Shaping a minibinder against a YCII-related protein

The binder covers a surface where helix, strand and loop meet on a YCII-related domain-containing protein from Chlorellaceae. Acidic and basic side chains share this patch with valines and a tryptophan.

Target sequence: MQASAASGNTYHVLQYKFVPDMETKRAPVRQAHLDYLKNLADEKKLAMGGALVEPLDSSLLIFRNISKEEVEKIAVEDPYTKGDLVAEWTVRRYMRVVGDAE

Starting binder, 80 residues: GFSEEEDERARQEMRRASNRARKEAEKYKGNEEKLEEIKKEFEKELESIKGKMDPERAERVIRFYLFRFEVFIEKLMASR

This is the structural model for those sequences.
């Protein structure tokens, strides 16, 4: 079992804070955003992605096995960022202790 | 402190400054010296706005717009 910790995935969490009235404002670009995330998941870069709701004011995207810089570039190219729907974002290294985030 | 409305107004000022900087930078594809001048002026604009919003949020928003600008000028330097 020497390999469990040594095989270790690395993770980064990208958090968006959305602009006011996100539910309405995202309508024209929401599908493009979902397609963007699906491609990242198909490439095995995005382990879990979603939004916080009630209210819809933020999202949390968990990436694996890519650098912080690559996550930041992904955020810059996100249809939500290009559409000015993201008020701010952060990227932090994340240590997975439990859970199987496919 | 600052209200959410005040923070949003300041963020929009930073967004408009970012838009202006990117439009100006497009005129100087491949011109590293000019692009660095535009970057420095953009940084000054962001600093002039940062006192209008919560300091911790200002730092995050400024980092966000500067990173977007850095990626943009990298593309302009790589273009033909």

Every structure and outcome here comes from computation, and nothing has been measured. Each trial alters the working design, the best so far, and is compared with it. Substitutions are always in the binder, and target residues are marked as such.

1. What does R60Y+K75L do, given that R60 and K75 on helix 3 form salt bridges with target E88 and E77, respectively? Predicted affinity decreases, and the starting design stays. The variant has no reliable placement, so its contacts are unknown; losing either charge pair could be responsible.

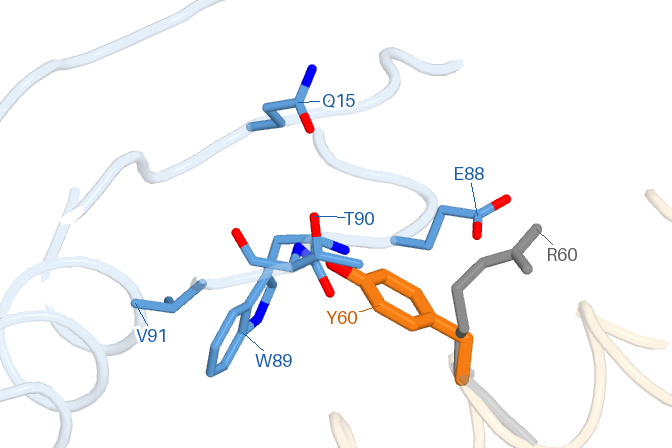
R60Y, overlaid on the earlier pose near target E88, W89 and T90, with the old side chain gray, the new one orange and target residues blue. Only one of the repeated predictions is pictured each time, with dashes for its possible hydrogen bonds; a bond that most other predictions lack is treated as absent in the text.

2. Does R63H+F72L matter, when neither helix 3 residue keeps steady contact with the target? The variant is a better predicted binder and becomes the working design. H63 grazes target E72, while binder L72 has no lasting contact. So small a change does not explain the gain or show which substitution supplies it.

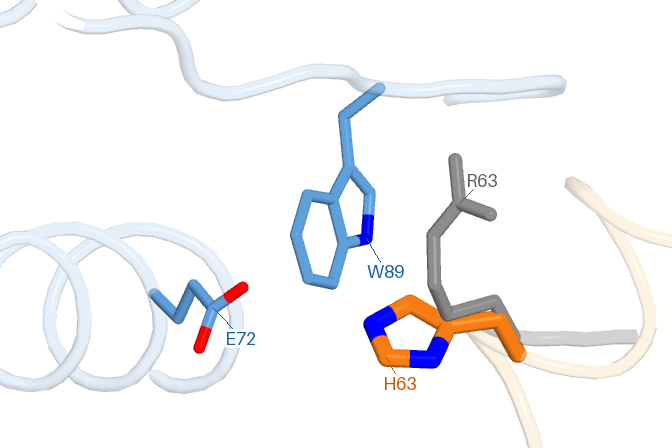
R63H beside target E72 and W89.

3. How does F64H fare, replacing a helix 3 ring that rests against target T81 and W89? It is less likely to bind, by the model, and is dropped. Its pose is uncertain, but polar histidine probably suits the tryptophan surface less well.

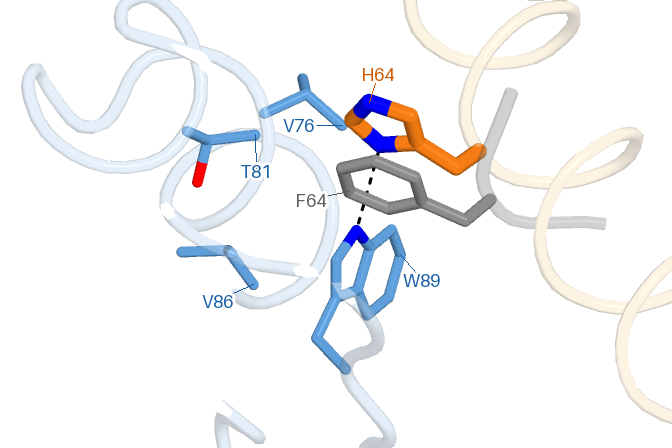
F64H among target V76, T81, V86 and W89.

4. What follows from F64E+E74Q, which replaces that same ring and a glutamate paired with target K73? Predicted affinity decreases sharply, and neither is kept. No dependable complex emerges. A charge against nonpolar surface is plausibly costly, though the lost salt bridge may contribute.

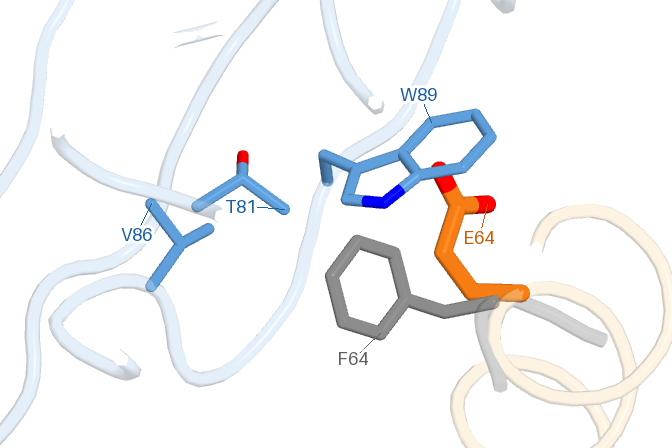
F64E, overlaid on the earlier pose, with target T81, V86 and W89.

5. What about R68E, where the helix 3 arginine lies against target V76 and pairs with target D84? The variant is predicted to bind much more weakly, so R68 stays. The model cannot place it with confidence; the reversal likely turns attraction to the aspartate into repulsion.

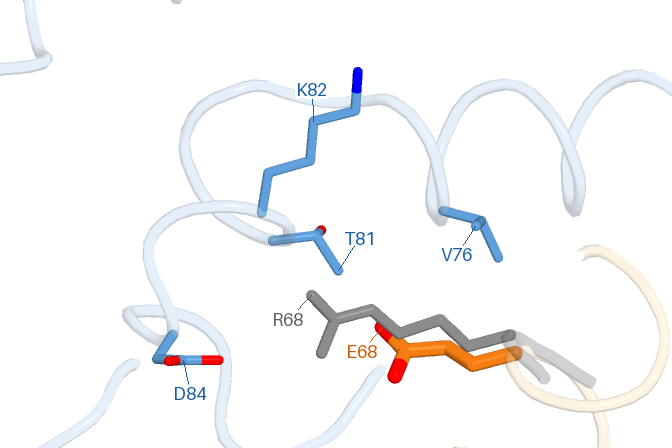
R68E near target V76, T81, K82 and D84.

6. How does E8L+F67Y do, when E8 on helix 1 lacks a steady partner and F67 on helix 3 touches target E72, K73 and V76? It is a far poorer predicted binder and is discarded. Its contacts are unresolved. The added hydroxyl may fit badly, or leucine may be a poor choice for a probably exposed site.

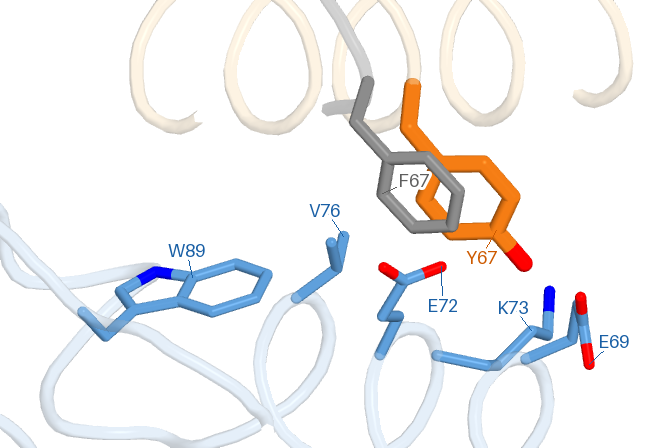
F67Y with target E72, K73, V76 and W89.

7. What comes of H63M, at a histidine that only brushes target E72? Binding becomes much less likely, by the model, and H63 remains. There is no trustworthy pose, and the light contact hardly explains so large an effect. Perhaps a hydrogen-bond donor suits the neighboring glutamate better than methionine does.

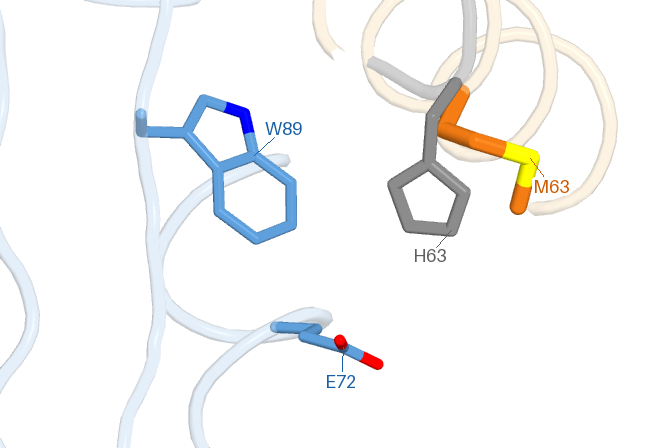
H63M beside target E72 and W89.

8. What is the effect of E8W+N19H on helix 1, where E8 has no regular contact and N19 just reaches target D84? Predicted affinity decreases, and the working design stands. With the placement unsettled and the old contacts so sparse, the cause is unclear.

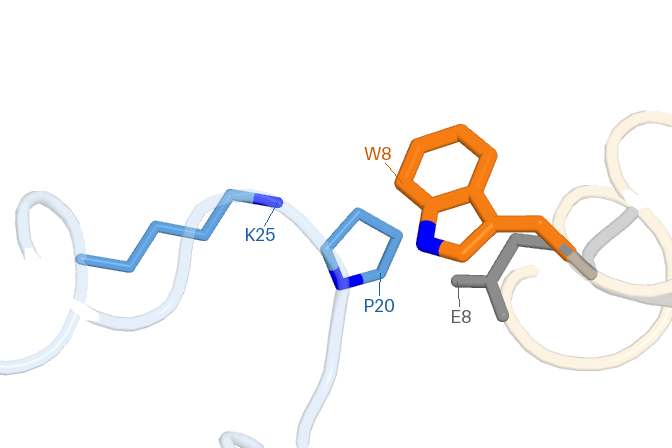
E8W near target P20 and K25.

9. How does R57M+F64I fare, when R57 pairs with target E88 close to the like-charged target K17, and F64 meets target T81 and W89? It is predicted to bind far more weakly and is set aside. No clear binding mode appears. The lost salt bridge may outweigh any relief of repulsion, or branched isoleucine may fit poorly.

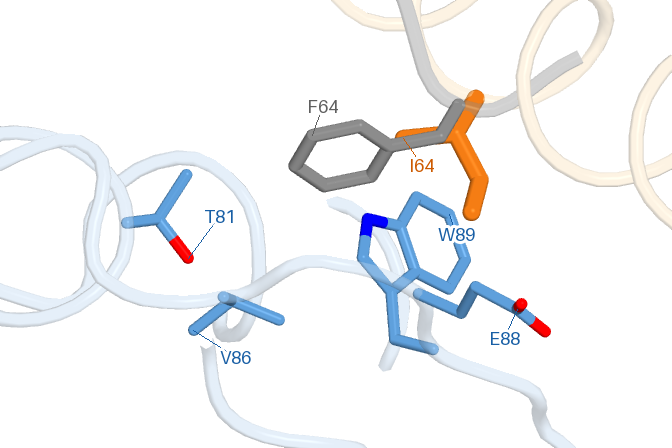
F64I, overlaid on the earlier pose, with target T81, V86, E88 and W89.

10. What does R11L do to a helix 1 position that leans on target A87? Predicted affinity decreases steeply, so R11 is retained. The new contacts cannot be assigned, but leucine may lack the reach or polar tip that this site favors.

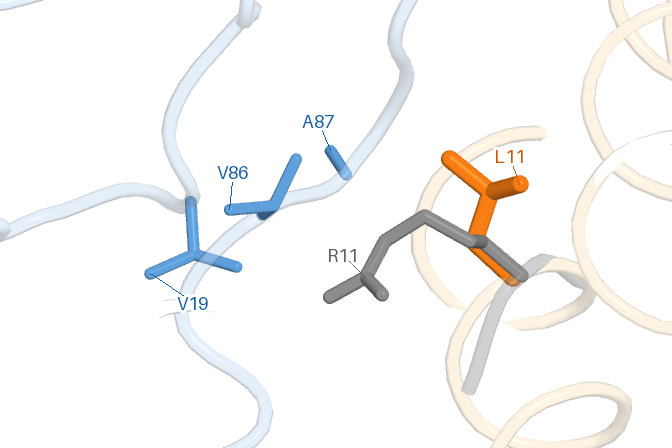
R11L, overlaid on the earlier pose, near target V19, V86 and A87.

11. What happens with F67Y alone, at the ring touching target E72, K73 and V76? It is a poorer predicted binder and is not kept. The pose is again uncertain, and the hydroxyl may crowd the target helix. The loss is smaller than in trial 6, suggesting that E8L adds a cost there.

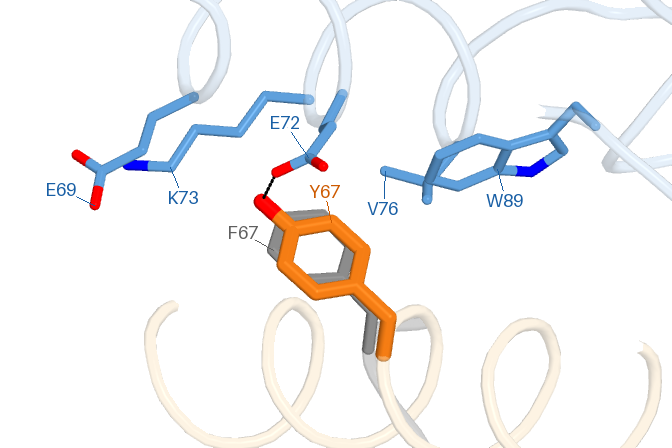
F67Y among target E69, E72, K73, V76 and W89.

12. How does F64M do in place of the ring against target T81 and W89? Predicted affinity increases greatly, and this becomes the working design. M64 lies along target A87, E88 and W89. A flexible, unbranched, nonpolar chain probably follows this strand better than a rigid ring can.

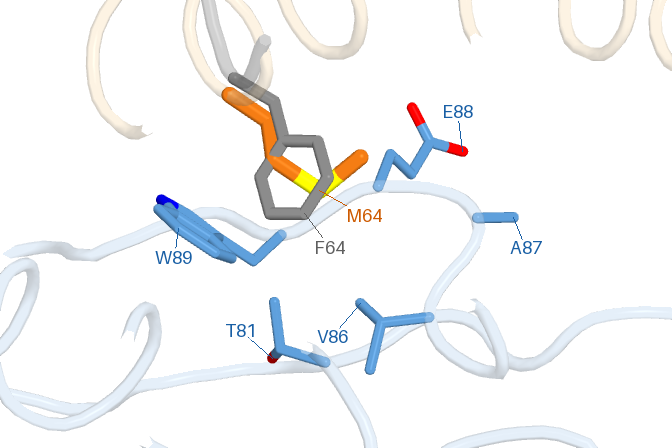
F64M with target T81, V86, A87, E88 and W89.

13. What results from E8Q+R15D, with E8 now touching target P20 and R15, also on helix 1, against target D84? The variant is far less likely to bind, by the model, and is dropped. It has no convincing placement. Repulsion between the two aspartates is a reasonable guess, though E8Q may share the blame.

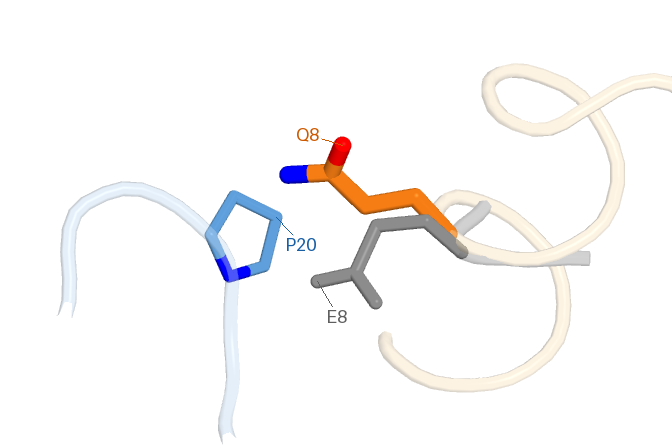
E8Q, overlaid on the earlier pose, beside target P20.

14. What about E4Y+R11F, where E4 forms a salt bridge with target K17 and R11 contacts target A87? It is a much poorer predicted binder, and neither is carried forward. F11 still meets target A87, but Y4 only skims target P20, and binder E8 loses its contact with that proline. The missing salt bridge and a looser seating of helix 1 may both count.

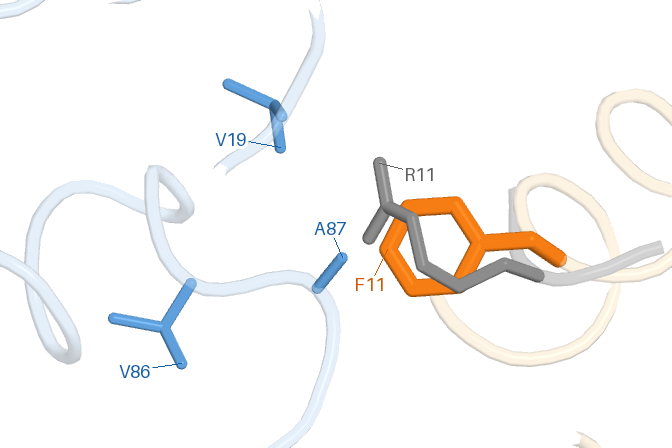
R11F near target V19, V86 and A87.

15. What does M64K do where methionine runs along target A87, E88 and W89? The variant is predicted to bind much more weakly, so M64 stays. No reliable pose is found. Lysine is also long and flexible, which points to its charge as the likely problem.

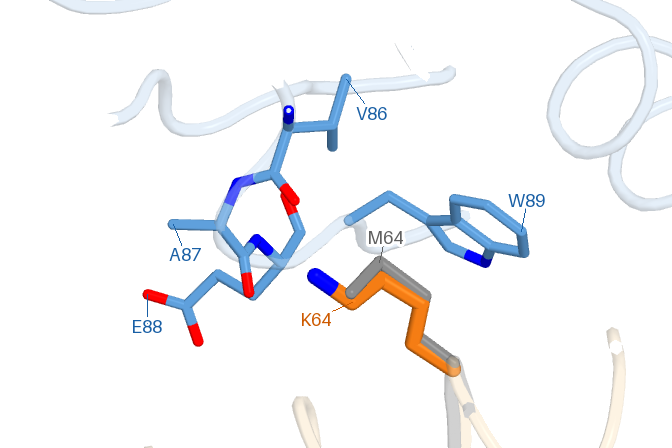
M64K, overlaid on the earlier pose, with target V86, A87, E88 and W89.

16. How does R15Q+F67V fare, when R15 touches target D84 and F67 spans target E72, K73, V76 and W89? It is predicted to bind more tightly and becomes the working design. Q15 keeps the contact with target D84, and V67 those with target E72 and W89. The smaller valine may let helix 3 settle more comfortably, but neither substitution is tested alone.

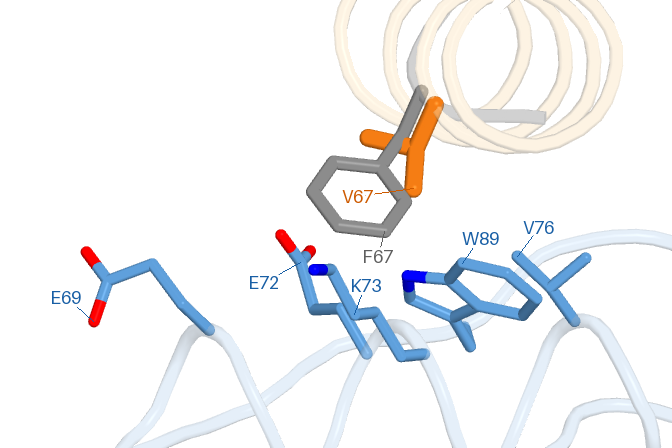
F67V among target E72, K73, V76 and W89.

17. What follows from E8N+V67I, with E8 against target P20 and V67 against target E72 and W89? Predicted affinity decreases sharply, and the working design is unchanged. I67 keeps the same partners, but N8 scarcely reaches target P20, and binder M64 loses a contact with target V86. The shorter asparagine may loosen helix 1, or the larger isoleucine may nudge helix 3.

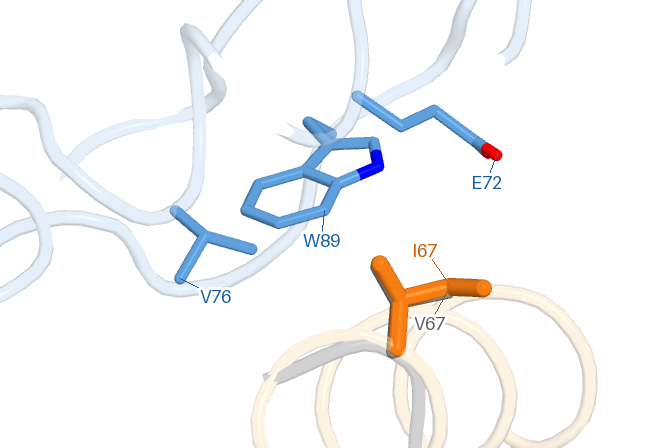
V67I beside target E72, V76 and W89.

The best design overall comes from trial 16. It carries R15Q+R63H+F64M+F67V+F72L, has a confidently modelled interface, and is a far better predicted binder than the start.

Final sequence: GFSEEEDERARQEMQRASNRARKEAEKYKGNEEKLEEIKKEFEKELESIKGKMDPERAERVIHMYLVRFEVLIEKLMASR

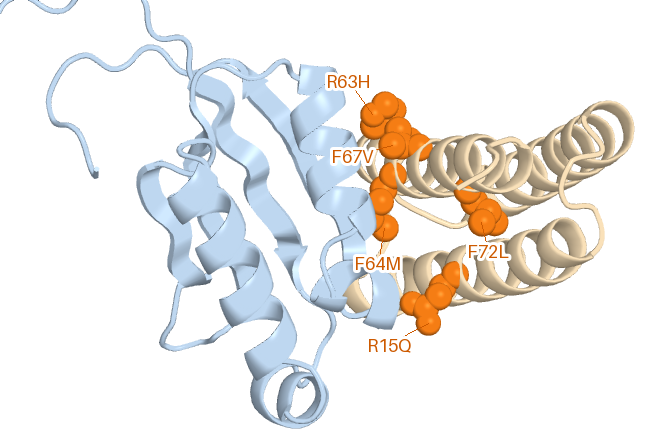
The whole final complex, with the target pale blue, the binder pale orange and side chains that differ from the start as orange spheres.

The predictions favor a nonpolar center on binder helix 3. The clearest preference is for methionine at 64, which covers target V86 through W89. Beside it, V67 meets target E72 and W89, V71 meets target V76, and H63 hydrogen-bonds to target E72.

Around that center, they favor complementary charges. Binder R68 pairs with target D84, R57 and R60 with target E88, E74 with target K73, and K75 with target E77, although only R68 is tested alone. On helix 1, the favored design keeps long polar side chains: E8 against target P20, R11 against target A87 and Q15 against target D84.

By the model, the things to avoid are charged or polar residues at 64, methionine at 63, tyrosine at 67, leucine at 11, and acidic side chains facing target D84.